# Fitting a nanobody to the strands and charged loops of a CoA-binding protein

This site on a CoA-binding protein from a Gemmatimonadota bacterium posed a mixed chemical problem. Its strands carried nonpolar side chains, while its loops and helices brought in both acids and bases. A binder had to cover the greasy parts without leaving nearby charges stripped of water and short of a partner.

Target sequence: MGEVHHIAVVGLSRNLEKPARRVPSYLAAKGYDVIPVNPNAERLLGRVSSPNLESVKGTIDLVLIFRPDADAGSLIEQAVHHPEKPAIWLQTGIRSVPEVDAARAEGRTVVQDLCIFRVHRALMD

Starting nanobody: QVQLQESGGGLVQAGGSLRLSCAASGHTKKLLNLGWFRQAPGKEREFVGAIQLIDDSTSYADSVKDRFTISRDNAKNTVYLEMNNLKPEDTAVYYCAARYGLRGTYNSPENYHYWGQGTQVTVSS

Predicted starting complex, target first:
């Protein structure tokens, strides 16, 4: 986690009560470059929001996904083919599709159904 | 600074088994993967398998799938490679390696930051 700097967050929420807002806010407060990806917002967390993952410019170390299972497979495939080869993280309650297995077979780091906030807290303890 | 120490290599008959160990020490909290690679004389270093330290998920090269198993002991910062049904073509120096970057692939040796000295495995006919 300390070596990660640029995090593209797909499905970052405007709603302050949702994990999809609270977890990225925690990461931003810890100094990570949180890049919001949400087509329905112009700005999030003081940053210009990208409409989709493909339009994010620059370095991406990690793609953090808060989208439902039905959307996750396409997002995993987009991240696998991204030239920066970022790691892929599916938040709590977002589970494996065949795309997780395929991404791992290509040597890509994929985490699913695990809260990055809890992992980060455990590493910083 | 991370130091890796392999052990458990040796001479074994075809069809036999060995267990290799990789003990990690130093600043290990940020490590993402521990991987096993091997190099036979005159060949390039090839991927054998890896474990993702966040969730213990494992991946293997096709040539060793179903014969080799990676596991770890979190309390001892040690990763094991259990090799079963060994064949003469498994003869190689086996290297343990560690990485902390999230980008790239865990099956590529250029993405690994720390390497052990290697342990010889020789499988006789």
């Amino acid at each position: 986690m300390g070596e990660v700097h640029h995090i593209a967050v797909v499905g970052l929420s405007r709603n302050l009560e949702k994990p999809a807002r609270r977890v990225p806010s925690y990461l931003a407060a810890k100094g990570y470059d949180v890049i919001p990806v949400n087509p329905n917002a112009e700005r999030l967390l003081g940053r210009v929001s990208s409409p989709n993952l493909e339009s994010v410019k620059g370095t991406i170390d990690l793609v953090l996904i808060f989208r439902p299972d039905a959307d996750a497979g396409s997002l995993i495939e987009q991240a696998v083919h991204h030239p920066e080869k970022p790691a892929i993280w599916l938040q709590t309650g977002i589970r494996s599709v065949p795309e997780v297995d395929a991404a791992r077979a290509e040597g890509r780091t994929v985490v699913q159904d695990l809260c990055i906030f809890r992992v980060h807290r455990a590493l910083m303890d | 600074q991370v130091q890796l120490q392999e052990s458990g290599g040796g001479l074994v008959q075809a069809g036999g088994s060995l267990r290799l160990s990789c003990a990690a020490s130093g600043h290990t909290k940020k490590l993402l993967n521990l991987g096993w690679f091997r190099q036979a004389p005159g060949k390039e270093r090839e991927f054998v398998g890896a474990i993702q330290l966040i969730d213990d998920s494992t991946s293997y090269a096709d040539s060793v799938k179903d014969r080799f198993t990676i596991s770890r002991d979190n309390a001892k910062n040690t990763v094991y490679l259990e090799m079963n049904n060994l064949k003469p073509e498994d003869t190689a120096v086996y290297y343990c390696a560690a990485r902390y970057g999230l980008r790239g692939t865990y099956n590529s040796p250029e993405n690994y930051h720390y390497w052990g000295q290697g342990t010889q495995v020789t499988v006789s006919s």

Every structure and every effect on binding described here came from computation, with nothing measured. Residues are numbered sequentially along each chain, not by an antibody scheme.

At the start, the nanobody's CDR3 loop made most of the contacts, while in CDR2, I54 rested on target W89 and D55 formed a salt bridge with target R104. Each mutant was built from and compared with the reference, the best design up to that point.

## 1. S57→D and R103→W

Binder S57 in CDR2 only grazed target R104, whereas R103 in CDR3 lay against target K85 and formed salt bridges with D61 and E84. The mutant ranked far worse and was discarded. It had no reliable modelled pose. Losing a positive charge beside two acids was a plausible cause, but either swap could have been responsible.

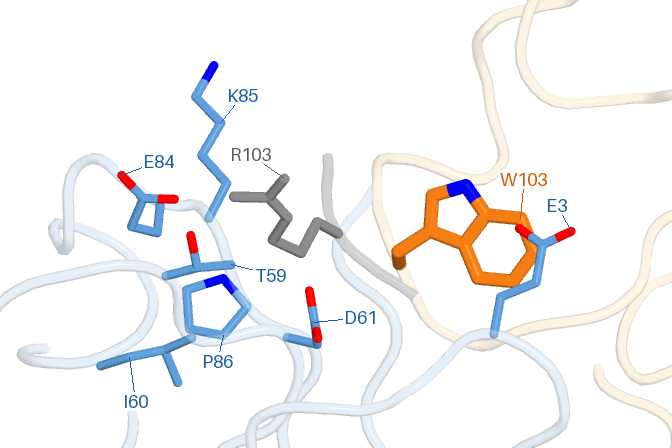
R103→W with target E3, T59, I60, D61, E84, K85 and P86, showing the old side chain in gray, the new one in orange and target residues in blue. These views use one predicted model apiece and draw its polar contacts as dashes; only those that persist from model to model count as bonds in the text.

## 2. G101→A

This swap added a methyl group to a CDR3 glycine that had no lasting contact with the target. Computed binding was essentially unchanged, and glycine stayed. Alanine found no steady partner either, which suggested that the loop could accommodate the methyl but had no use for it.

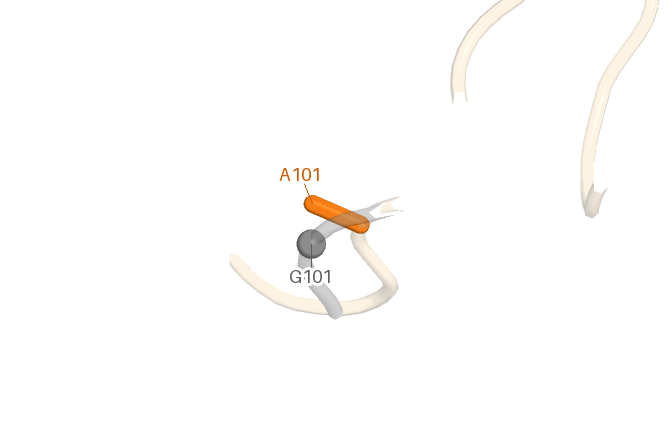
G101→A, with no target residue near enough to be drawn.

## 3. Y100→W and R103→K

In CDR3, Y100 leaned on target E3, and R103 paired with target D61 and E84. The mutant came out about level in the prediction and was not kept.

Lysine preserved both salt bridges, though not the contact with target K85, and tryptophan merely brushed target M1, G2 and E3. Binder N107 gained contact with target G107, while binder L102 lost target A87. One cation could apparently stand in for another.

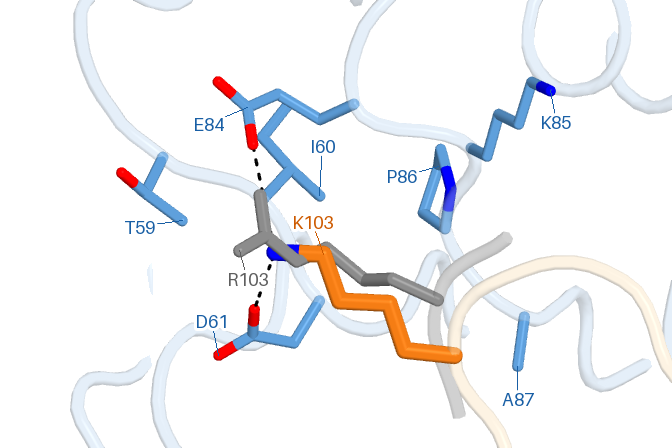
R103→K beside target residues including D61, E84 and K85.

## 4. N107→G

Binder N107 in CDR3 only skimmed target A105, E106 and G107. Removing its side chain left the ranking about the same, so the reference stood. Glycine made no persistent contact, implying that those light touches had contributed little.

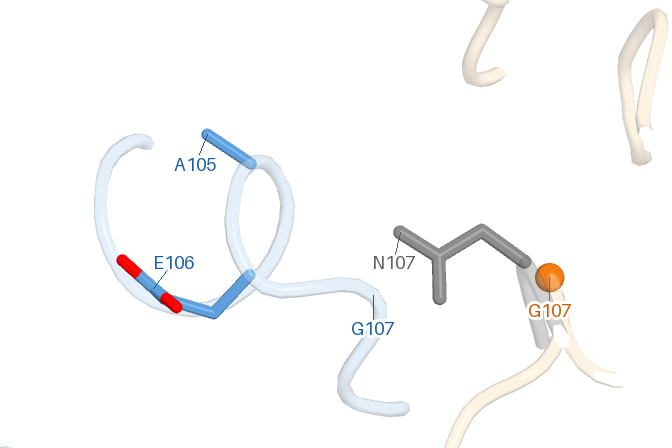
N107→G with target A105, E106 and G107.

## 5. I54→A and T105→V

Binder I54 in CDR2 sat against target W89, and T105 in CDR3 against target G107. Computed binding went down sharply, and both swaps were dropped. The mutant could not be placed on the target with confidence. Alanine may have left the tryptophan uncovered, or valine may have lacked a useful hydroxyl; the pair could not distinguish these explanations.

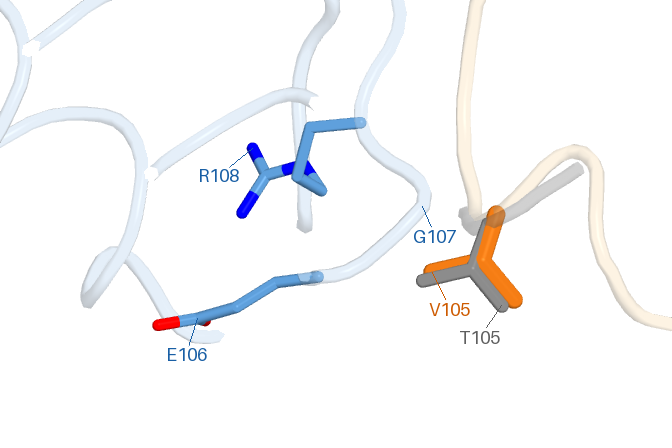
T105→V with target E106, G107 and R108.

## 6. Y100→F and Y106→E

Binder Y100 touched target E3. Further along CDR3, Y106 lay over target G107 and R108 and hydrogen-bonded to the backbones of target R104 and G107. The mutant was a poorer predicted binder and was set aside.

Glutamate held on to target G107, backbone bond included, but lost R104 and R108. Binder F100 touched target G2 and E3, and binder L32 reached target M1. Losing the ring at 106 seemed the likelier cost, although that swap was not isolated.

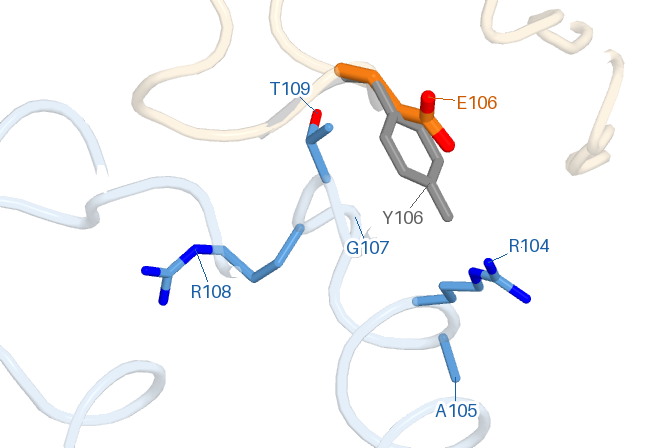
Y106→E with target R104, A105, G107, R108 and T109.

## 7. R103→H

Here the CDR3 arginine that bridged target D61 and E84 became a shorter, mostly uncharged histidine. Predicted binding hardly moved, and arginine was retained.

Histidine touched target D61 but made neither salt bridge. Elsewhere, binder L32 met target M1, binder Q52 met target T109, and binder H113 hydrogen-bonded to target E3. These gains may have offset the lost charge pairs.

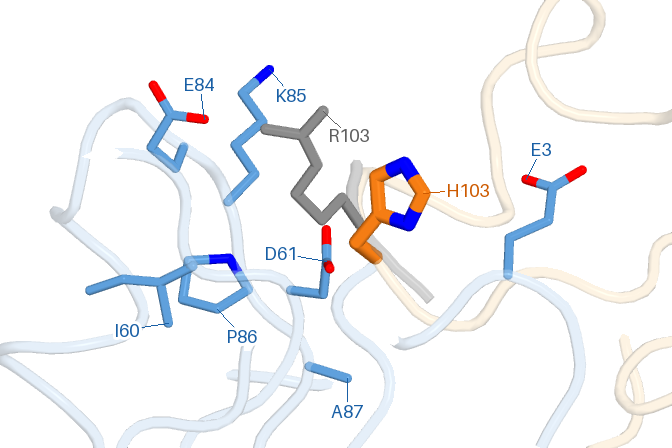
R103→H near target residues including D61, E84 and K85.

## 8. R103→E

This swap reversed the charge of the binder residue facing target D61 and E84. The mutant came out far behind in the prediction and was rejected. No dependable pose emerged, but because the swap came alone, the loss belonged to position 103. Repulsion between the new carboxylate and the two target acids was the likely reason.

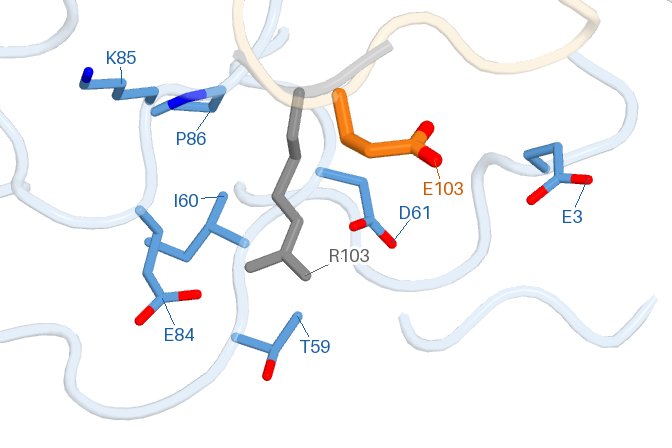
R103→E near target residues including E3, D61, E84 and K85.

## 9. L32→Y and I54→K

Binder L32 in CDR1 had no stable target contact, while I54 in CDR2 met target W89. The mutant was predicted to bind much more weakly, leaving the reference in place. Its pose was too uncertain for contacts to be read. A charge on a nonpolar patch could have been costly, as could the bulk of tyrosine. Both mutants that replaced I54 had fared badly, but each carried a second swap.

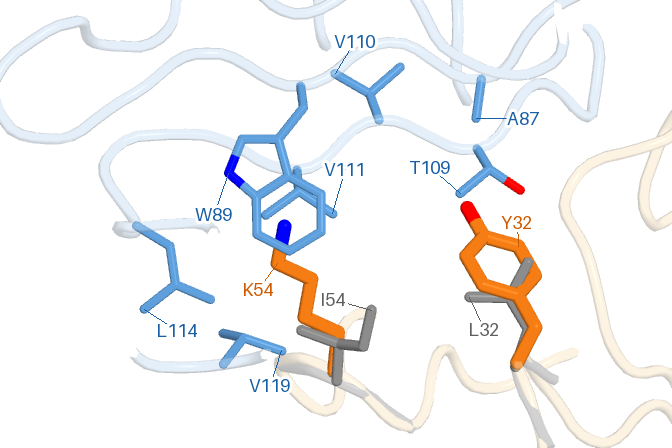
I54→K and L32→Y laid onto the earlier design's pose, with target residues including A87, W89, V111 and V119.

## 10. Y100→V

The CDR3 tyrosine resting on target E3 gave way to a small, branched valine. Computed binding went up, and this mutant became the reference.

Valine still touched target E3 and now formed a backbone-to-backbone hydrogen bond with it, while binder L32 gained contact with target M1. Valine favors an extended backbone, so it may have aligned the main chain for a bond that tyrosine, tryptophan and phenylalanine had not made.

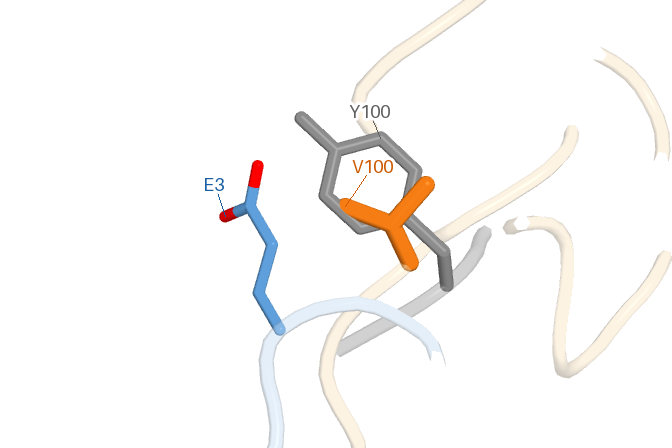
Y100→V with target E3.

## 11. T105→F and Y106→F

In CDR3, T105 touched only target G107. Its neighbor Y106 covered target G107 and R108 and hydrogen-bonded to the backbones of R104 and G107. The mutant ranked better, and both swaps joined V100 in the reference.

Binder F105 spread across target K85, E106, G107 and R108. Binder F106 lost the hydrogen bond to target R104 but kept the one to G107, and lay against R104, G107, R108 and T109. Binder R103 added a hydrogen bond to the backbone of target E84. Broader coverage probably helped, since even charged residues offer carbon surfaces to a ring, but neither swap could be credited alone.

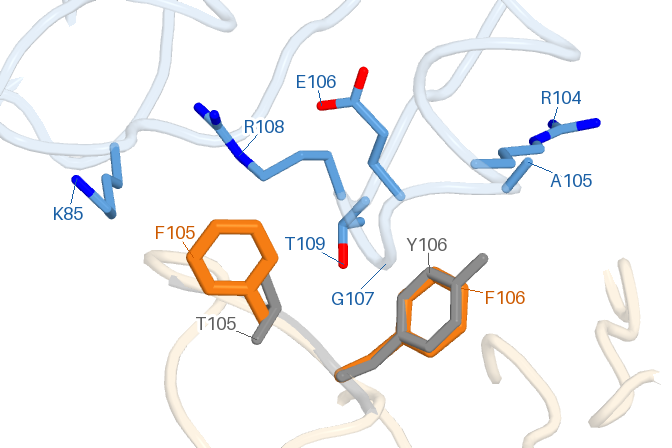
T105→F and Y106→F with target K85 and R104 through T109.

## 12. R103→S and F106→Y

Binder R103 held both target acids and the backbone of E84, while F106 covered target R104, G107, R108 and T109. This pair came out behind in the prediction and was not carried forward.

Serine kept only a contact with target D61. Tyrosine regained the hydrogen bond to target R104 but lost the close fit against R104 and T109, and the backbone of binder L102 gained a bond to target T109. The missing salt bridges, the narrower coverage or both could have explained the decline.

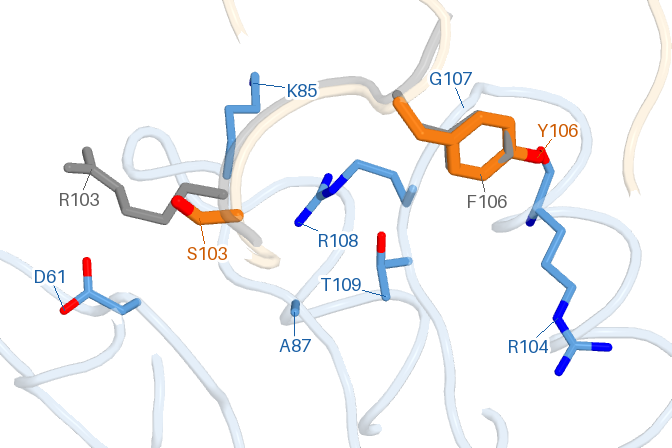
R103→S and F106→Y with target residues including D61, K85, R104 and R108.

## 13. Q52→N

Binder Q52 in CDR2 touched target T109 and hydrogen-bonded to the backbone of V110. Asparagine offered the same amide on a chain one carbon shorter. The mutant was predicted to bind more tightly and took over as the reference.

Asparagine made only glancing contact with target T109, V110 and V111, and the hydrogen bond was gone. The contacts did not explain the gain.

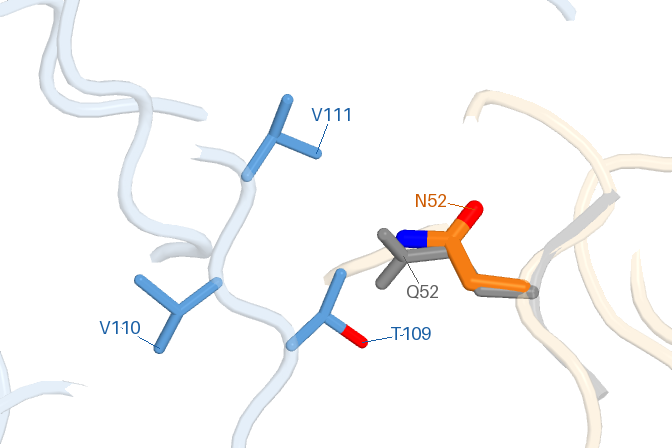
Q52→N with target T109, V110 and V111.

## 14. L102→W

Binder L102 in CDR3 nestled among target V4, A87 and T109. With the much larger tryptophan, the design ranked about the same, so leucine stayed.

Tryptophan reached target M1, V4, L62, A87 and W89 and made a backbone bond with A87. Binder L32 also gained target T109, and binder R103 settled against target E84 and K85. However, binder V100 and R103 lost their hydrogen bonds to the target backbone, and binder F105 lost target E106. The larger ring seemed to trade existing interactions for new ones.

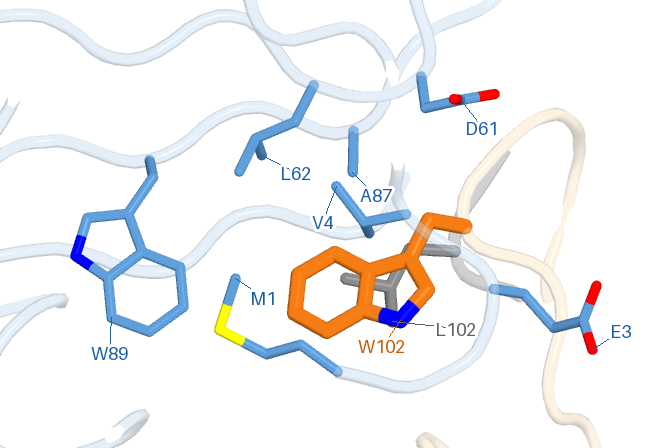
L102→W with target residues including M1, V4, L62, A87 and W89.

## 15. R103→Y

A neutral aromatic replaced the binder arginine that engaged target D61 and E84. Computed binding fell, and the swap was dropped. Tyrosine only grazed target D61, K85, P86 and A87, without the salt bridges or the bond to the E84 backbone. Unlike histidine, it brought no gains elsewhere, which may explain the different outcome.

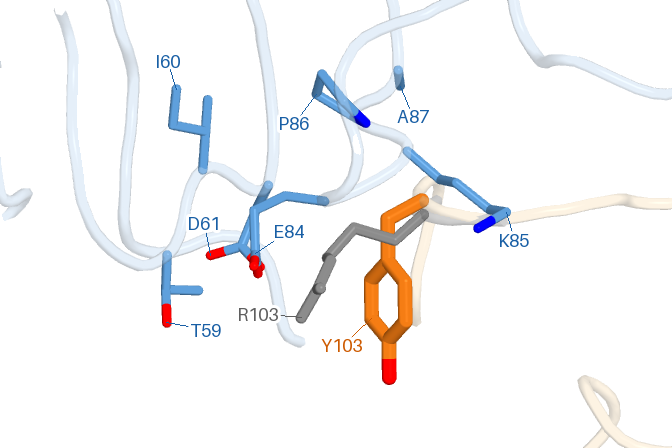
R103→Y near target residues including D61, E84, K85 and A87.

## 16. F105→Y

This swap added a hydroxyl to the CDR3 ring lying across target K85, E106, G107 and R108. The mutant was neither a better nor a poorer predicted binder, and phenylalanine remained. Tyrosine touched the same residues, suggesting that the shared ring did the work.

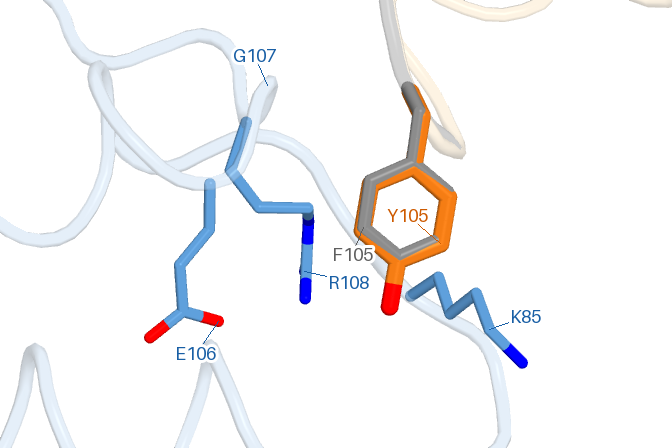
F105→Y with target K85, E106, G107 and R108.

## 17. K29→H

Binder K29 in CDR1 lightly touched target L123 and D125. The prediction showed no real difference, and the reference was kept. Histidine brushed only target L123, so the lysine's proximity to the acidic D125 had probably mattered little.

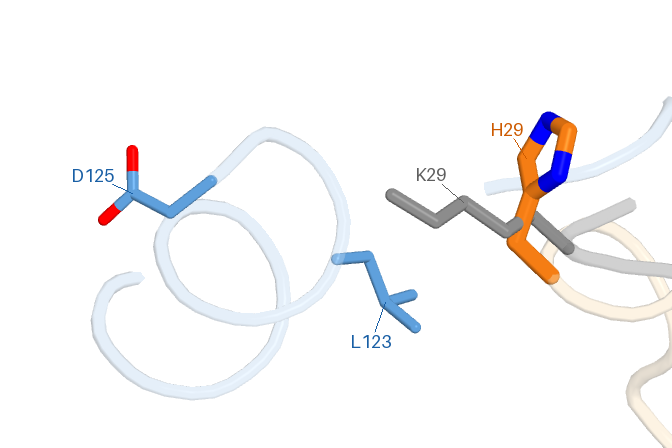
K29→H with target L123.

## 18. F105→Y and F106→I

Together, these CDR3 phenylalanines covered target K85, R104 and E106 through T109. The mutant ranked worse and was not adopted.

Binder Y105 kept that position's contacts, but I106 retained only target G107 and its backbone bond, and binder R99 lost its hydrogen bond to target T109. Because F105→Y alone had been neutral, the loss pointed to isoleucine, which probably lacked the reach of a flat ring.

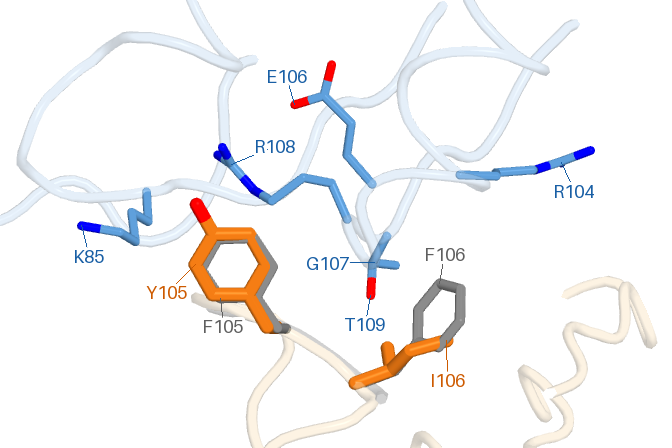
F105→Y and F106→I with target K85, R104 and E106 through T109.

## The resulting design

The best design carried Q52→N, Y100→V, T105→F and Y106→F. It came out far ahead of the starting nanobody in the prediction, with a confidently modelled interface.

Final sequence: QVQLQESGGGLVQAGGSLRLSCAASGHTKKLLNLGWFRQAPGKEREFVGAINLIDDSTSYADSVKDRFTISRDNAKNTVYLEMNNLKPEDTAVYYCAARVGLRGFFNSPENYHYWGQGTQVTVSS

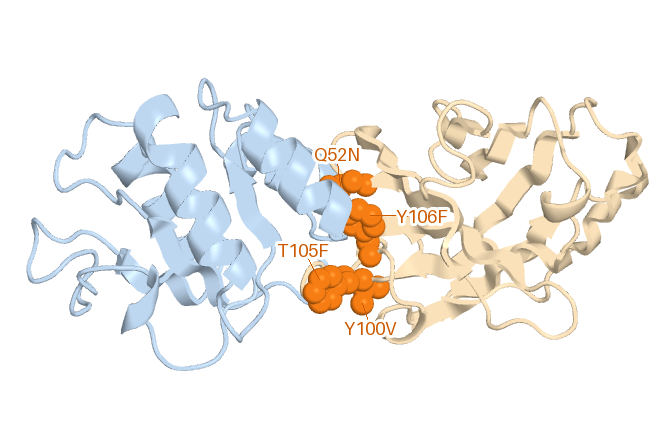
The whole final complex, with the target in pale blue, the binder in pale orange and the side chains that differ from the start as orange spheres.

## What this target wants from a binder

The predictions favored an interface carried by CDR3, with backbone hydrogen bonds from binder V100, G104 and F106 to target E3, K85 and G107, respectively. They preferred valine to tyrosine at binder position 100, and favored aromatic rings at 105 and 106 over the target loop around G107. Phenylalanine and tyrosine served equally at 105, and leucine was enough at 102. Position 103 faced two acids and suited arginine, with lysine and histidine tolerated.

Binder R99 hydrogen-bonded to target T109, while outside CDR3, L32 met target M1, the nonpolar I54 covered target W89 and V119, and the acidic D55 paired with target R104. Asparagine was favored at binder position 52 for reasons that remained unclear.

The predictions argued against glutamate or tyrosine at binder position 103, against giving up the ring at 106 and, less certainly, against shrinking or charging I54. Swaps at the fringe positions 29, 101 and 107 offered no computed benefit, and neither did extra bulk that won new contacts at the expense of existing ones.